Client: The target is peptidase M15 from Bacteroidales. Its sequence is: MKYFTLDELTRSRTATRLGIDNTPTTEATACLKLLVEHVLDPLRQAWGRPIAVTSGYRCPQLNKAVGGVPGSQHLLGQAADIVAGSPRDNARLYKLLQQLRLPVDQAIDEYGHQWLHVSYGPRNRRSYFSIDN

My starting nanobody is: EVQLLESGGGLVQPGGSLRLSCAASGFTFTEGKMSWVRQAPGKGPEWVSGIKSVDGITYYADSVKGRFTISRDNSKNTLYLQMNSLRAEDTAVYYCARYTEEEDGSYKYYRGQGTLVTVSS

Co-folded model of the target and the binder:
Amino acid sequence: MKYFTLDELTRSRTATRLGIDNTPTTEATACLKLLVEHVLDPLRQAWGRPIAVTSGYRCPQLNKAVGGVPGSQHLLGQAADIVAGSPRDNARLYKLLQQLRLPVDQAIDEYGHQWLHVSYGPRNRRSYFSIDN
Amino acid sequence: EVQLLESGGGLVQPGGSLRLSCAASGFTFTEGKMSWVRQAPGKGPEWVSGIKSVDGITYYADSVKGRFTISRDNSKNTLYLQMNSLRAEDTAVYYCARYTEEEDGSYKYYRGQGTLVTVSS
Repeated sequence: MKYFTLDELTRSRTATRLGIDNTPTTEATACLKLLVEHVLDPLRQAWGRPIAVTSGYRCPQLNKAVGGVPGSQHLLGQAADIVAGSPRDNARLYKLLQQLRLPVDQAIDEYGHQWLHVSYGPRNRRSYFSIDN
Repeated sequence: EVQLLESGGGLVQPGGSLRLSCAASGFTFTEGKMSWVRQAPGKGPEWVSGIKSVDGITYYADSVKGRFTISRDNSKNTLYLQMNSLRAEDTAVYYCARYTEEEDGSYKYYRGQGTLVTVSS
């Protein structure tokens, strides 16, 4: 069963506020579907509770508006920022992601558990980062 | 190339205040993620506070909420931590830290050499 939609992976309050069209390219759409299939859906299934997407695909204009770097994987549809709830819940989700050994490129626990950044792409680095470690 | 230089640490009595500074160079200060991290003697690192570059939203560990304030001055490329109502458990080396996604898609983590804060009567 598919737990994530393209719409929620492209939705942005910043894009709406600034009038930015954040429609993904065909290539980014394909990358988002792979991110969901290989990482987000398996994680959500194992977590057993809703996971919110706070940022997914970013078109170049949106990426600049939110202060993203020019090489961000969000530009490629290869990354999403997700939350499980409180910082404690997000810390637990980060540990679950590591335990499942899902094929992430990067998984980053940001700003003391405020959200997780996860990516899937050809580099497949399986890289985990948290300042608390 | 990236350089982070902390200053402002010292000895202070419980209930006192200190303001830490972090002079930053070698990167675009308004991009990326900036934080203060501390490490007490014999302990692992503890994230203290962070500021999101683009919107200036601030975050705090529960142990410091209401006592510490993170801020920045983009014209001076300087990050600050105002520490009030200091307690003995705040004794630590305080590091200014930055991590960001590089143009090649990798994430890099940088911190300075730190500044010692000792809270003792």

What is the site like?

Consultant: It spans the target's helix and loop segment K64 to H74, strands and loops from Q106 to H117, and residues from R123 to N133. Numbering is sequential along each chain, not by an antibody scheme. All structures and binding changes here are computed, not measured.

Client: With the start as baseline, what does the first round, D104N and Y107R in CDR3, do?

Consultant: The pair is predicted to weaken binding. It removes an acid and trades an aromatic ring for a positive charge, but neither design has a reliable placement on the target, so contacts cannot explain the loss.

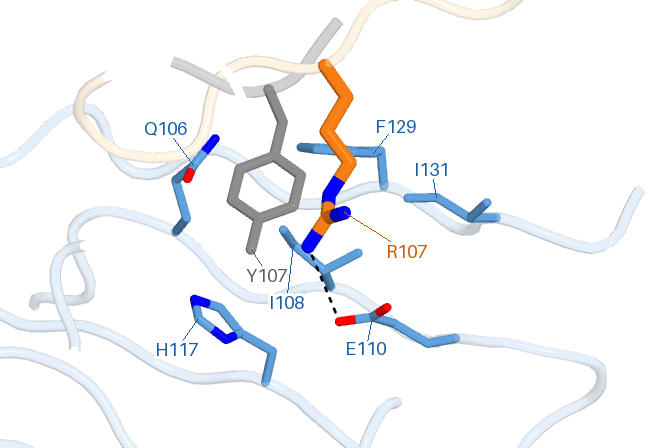
Y107R near target Q106, I108, E110 and F129, with the old side chain gray, the new one orange and target residues blue. Throughout, dashed lines are the polar contacts of just the one model drawn; the description keeps to bonds found in a majority of the models.

Client: What about G50E in CDR2?

Consultant: The modelled interaction gets weaker. Glutamate adds bulk and charge where there was no side chain, but with both placements uncertain, the cause is unclear.

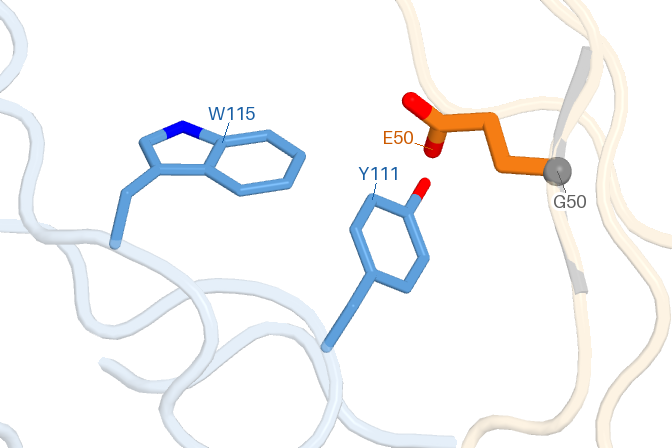
G50E near target Y111 and W115, with the old binder laid onto the new pose.

Client: And E102D in CDR3?

Consultant: That substitution is expected to reduce affinity. It shortens the side chain and keeps the charge; again there are no dependable contacts to interpret.

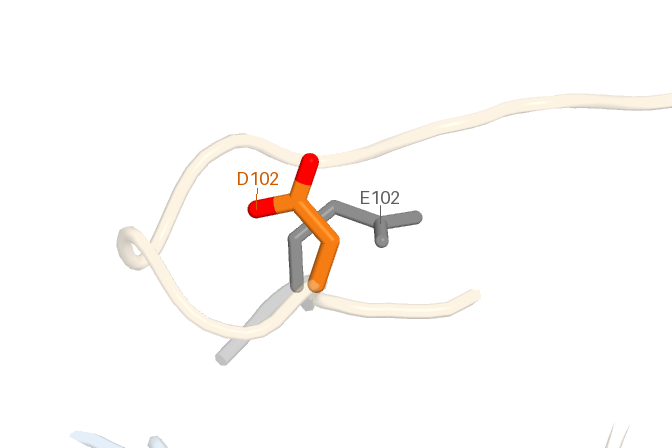
E102D, with no target residue close enough to draw.

Client: How does S106D in CDR3 fare?

Consultant: It is predicted to strengthen binding and becomes the baseline. The nanobody now has a credible placement, with D106 forming a salt bridge to target R125. That charge pairing, unavailable to serine, plausibly anchors the loop.

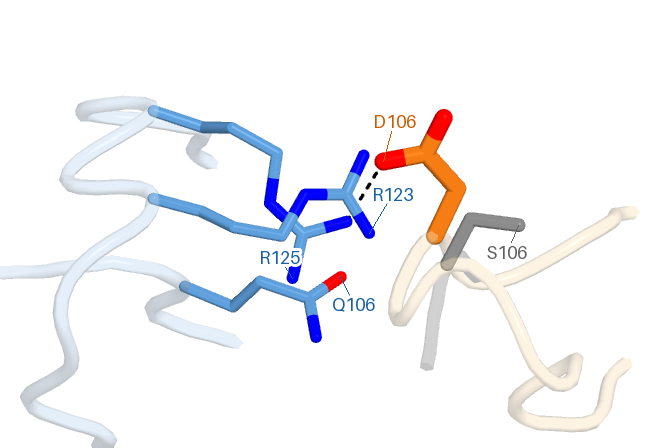
S106D with target Q106, R123 and R125.

Client: On that baseline, what does K52M in CDR2 do?

Consultant: The modelled interaction gets much weaker. K52 rests against target Y111, and with uncharged methionine the complex is no longer well defined. That contact alone does not explain so large a loss.

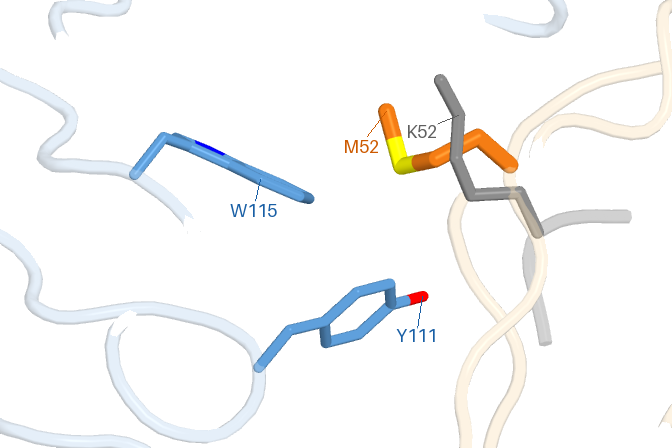
K52M beside target Y111 and W115.

Client: And T100S in CDR3?

Consultant: Predicted binding is essentially unchanged. T100 only grazes target V69, so its methyl group probably contributes little. Serine makes no lasting contact, while binder E103 gains a backbone hydrogen bond with target G71. The baseline keeps threonine.

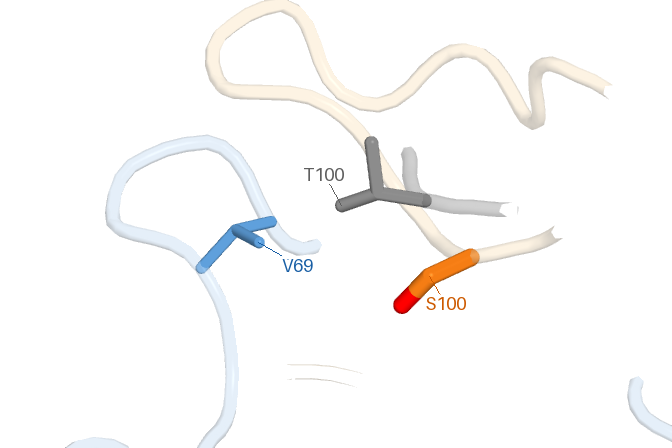
T100S near target V69.

Client: What happens with K33V in CDR1?

Consultant: Expected affinity drops sharply. K33 forms a salt bridge with target E110 and lies against target Y111. Valine has neither the charge nor the reach, which may be why the placement becomes uncertain.

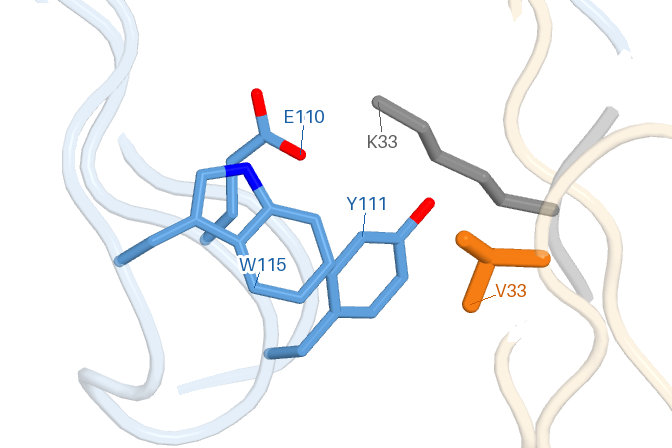
K33V with target E110, Y111 and W115.

Client: What about M34I in CDR1 with Y59H in CDR2?

Consultant: Together they are predicted to weaken binding greatly, leaving no reliable arrangement. M34 only brushes target Y111, whereas Y59 sits against target Y111, Q114 and W115. A smaller, more polar histidine might cover that patch poorly, but the substitutions cannot be judged separately.

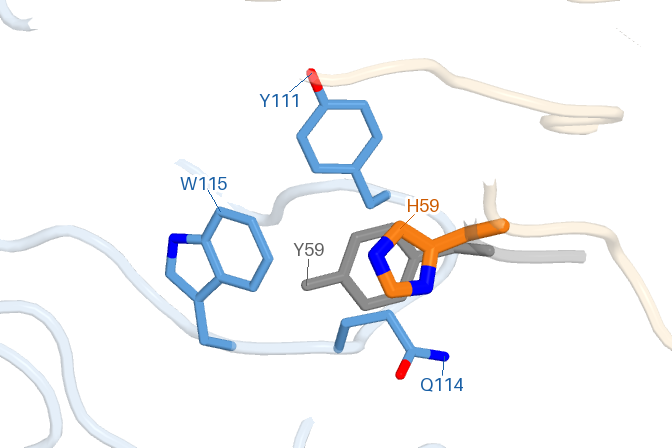
Y59H with target Y111, Q114 and W115.

Client: And K52F in CDR2 with Y109I in CDR3?

Consultant: The modelled interaction gets far weaker, and the placement is doubtful. In the baseline, K52 meets target Y111, and Y109 covers target F129 and I131. Isoleucine may fit that hydrophobic surface less well than a flat ring, or phenylalanine may be awkward at 52.

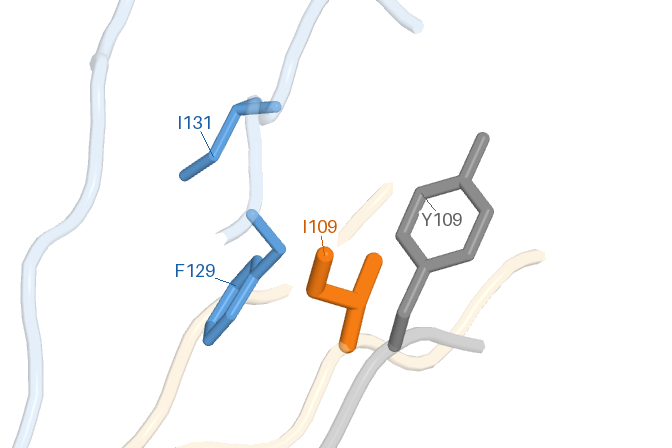
Y109I beside target F129 and I131.

Client: How about G105N in CDR3?

Consultant: It is expected to reduce affinity substantially. The G105 backbone hydrogen-bonds to target Q106 and R125, while the variant has no trustworthy placement. This turn probably needs glycine's small size or backbone freedom.

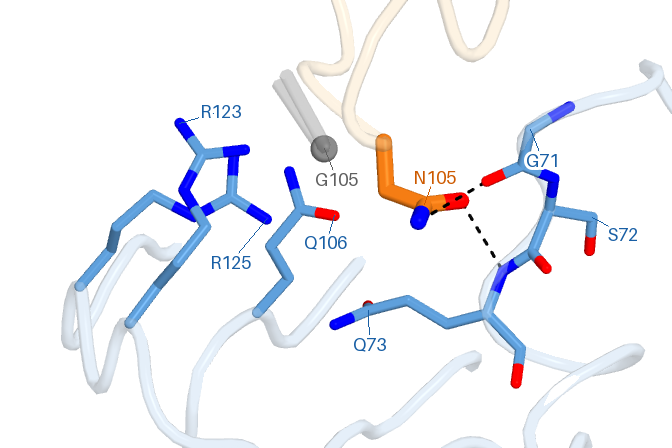
G105N among target G71, Q106, R123 and R125.

Client: This round pairs Y99F and D106N, both in CDR3. What follows?

Consultant: Predicted binding is much weaker, and the complex is poorly defined. Y99, which contacts target I108, loses its hydroxyl, and D106 loses the charge that pairs with target R125. The earlier gain from S106D makes that charge a suspect, though this round does not isolate it.

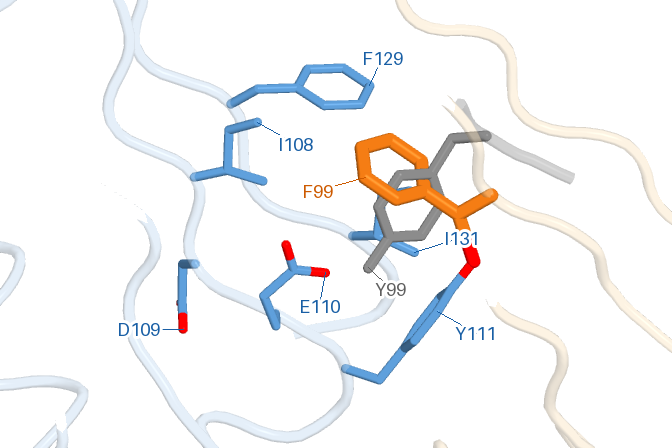
Y99F near target I108, E110, Y111 and I131.

Client: What does D104W in CDR3 do?

Consultant: It is predicted to weaken binding. The backbone hydrogen bond to target R123 survives, and tryptophan adds contact with target G71 and L76, plus a backbone hydrogen bond to that glycine. Losing an acid near the target's arginines may outweigh these additions.

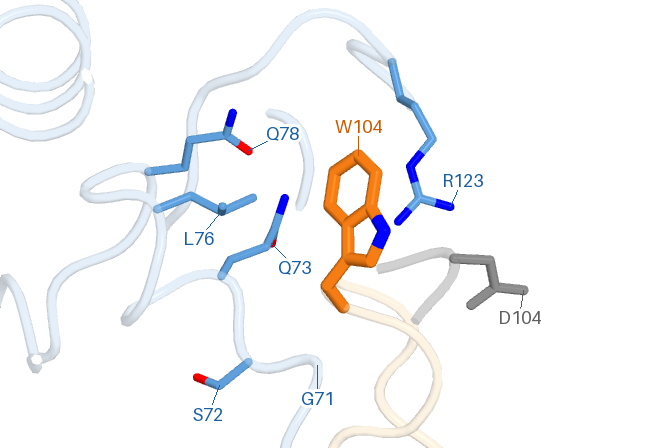
D104W near target G71, L76 and R123, with the old binder laid onto the new pose.

Client: And E101R in the same loop?

Consultant: The modelled interaction weakens severely. E101 lies against target V69 and S72 and hydrogen-bonds to the backbone of target Q73. Arginine, longer and oppositely charged, probably cannot fill that role, and its placement is unreliable.

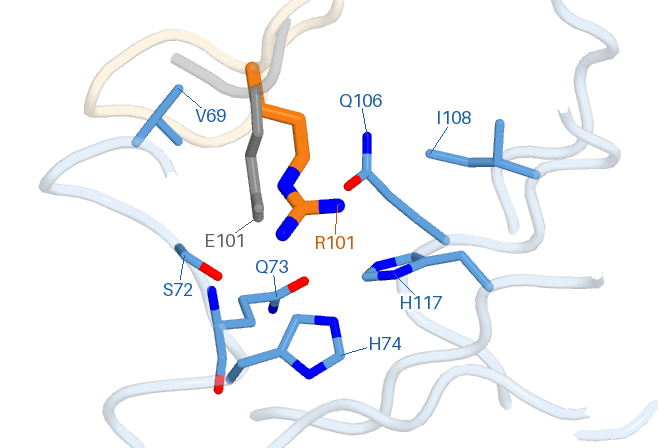
E101R with target V69, S72, Q73 and H74.

Client: What about M34F in CDR1 with Y99S in CDR3?

Consultant: This pair is expected to enhance affinity greatly, and both enter the baseline. Position 99 trades contact with target I108 for a hydrogen bond to target E110. Position 34 goes from grazing target Y111 to hydrogen-bonding it through the backbone.

The surroundings shift too: binder K33, S35 and V37 gain contact with target W115, Y111 and D132, respectively. Binder V37 and W47 leave target I131, and K52 leaves target Y111. The smaller serine may let the nanobody resettle, but the credit belongs to the pair.

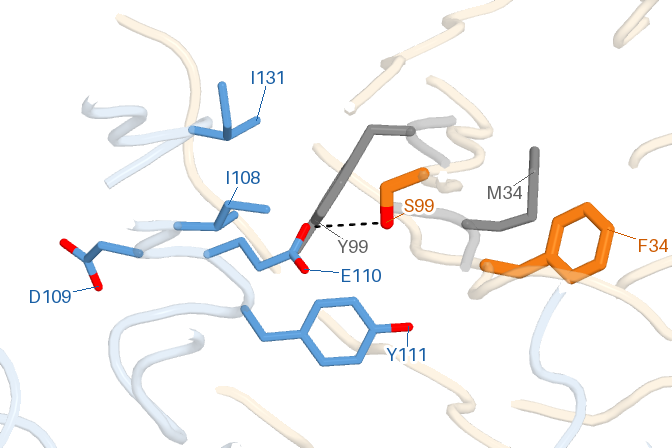
Y99S and M34F with target I108, E110, Y111 and I131.

Client: From there, how does Y107V in CDR3 fare?

Consultant: Predicted binding weakens markedly. Y107 contacts target I108, E110, F129 and I131, hydrogen-bonds to that glutamate, and bonds through its backbone to target Q106. Valine retains only the contacts with target I108 and F129. Gains at binder W47, E101 and G105 apparently cannot replace the ring's reach and hydroxyl.

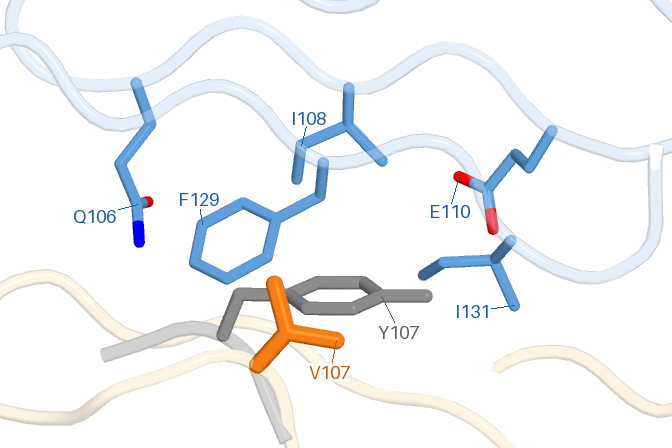
Y107V with target Q106, I108, E110, F129 and I131.

Client: And E31Y in CDR1 with S99T in CDR3?

Consultant: The modelled interaction gets weaker. Position 31 keeps contact with target P70 but loses target V69. Threonine preserves the hydrogen bond to target E110, and binder Y109 gains contact with target D132. These modest changes do not reveal which substitution is responsible.

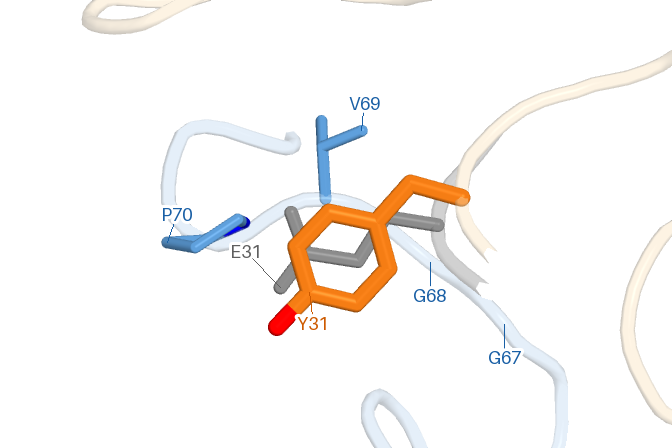
E31Y beside target G67, G68, V69 and P70.

Client: What does K52M in CDR2 do on the present baseline?

Consultant: Here it is predicted to strengthen binding, and it is kept. Both side chains touch target W115. Binder W47 gains contact and a backbone hydrogen bond with target N133, while Y109 reaches target D132.

In round five, K52 lay against target Y111. Since M34F and Y99S, it meets the tryptophan instead, where a flexible, nonpolar methionine may fit better. A substitution's effect can reverse when its surroundings change.

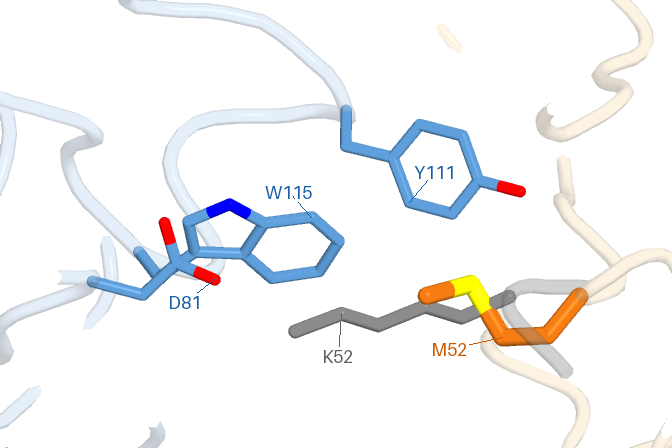
K52M with target D81, Y111 and W115.

Client: And K33W in CDR1 with I51N in CDR2?

Consultant: Expected affinity falls steeply, and the placement becomes uncertain. K33 pairs with target E110 and touches target Y111 and W115, while the I51 backbone bonds to target Y111. Losing the salt bridge would fit the K33V result, though polar asparagine could also disturb CDR2.

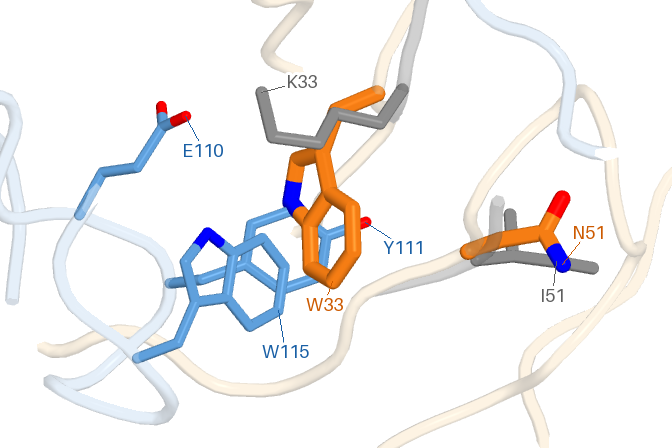
K33W and I51N near target E110, Y111 and W115, with the variant laid onto the earlier design's pose.

Client: Which design is best overall?

Consultant: The one carrying S106D, M34F, Y99S and K52M. It has a confidently modelled interface and is predicted to bind far more strongly than the start. Its sequence is: EVQLLESGGGLVQPGGSLRLSCAASGFTFTEGKFSWVRQAPGKGPEWVSGIMSVDGITYYADSVKGRFTISRDNSKNTLYLQMNSLRAEDTAVYYCARSTEEEDGDYKYYRGQGTLVTVSS

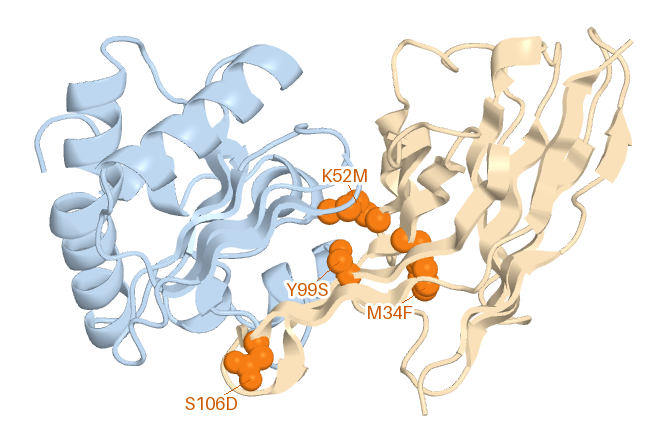
The whole final complex, with the target pale blue, the binder pale orange and side chains that differ from the start as orange spheres.

Client: So what does this target want from a binder?

Consultant: The predictions favor acids at binder 104 and 106 facing target R123 and R125, with glycine between them. They favor tyrosine at 107 across target I108, F129 and I131, and glutamate at 101 beside target S72. Target E110 takes a salt bridge from K33 and hydrogen bonds from Y107 and the small S99, which is favored together with F34.

Binder W47, Y59 and, in this setting, M52 cover the patch around target Y111 and W115. Binder Y109 and framework R111 engage target D132, although no round varies the framework.

The predictions argue against removing the paired charges, reversing the charge at 101, enlarging 105 or shrinking 107. They also caution against adding bulk merely to gain contacts, as with tryptophan at 104.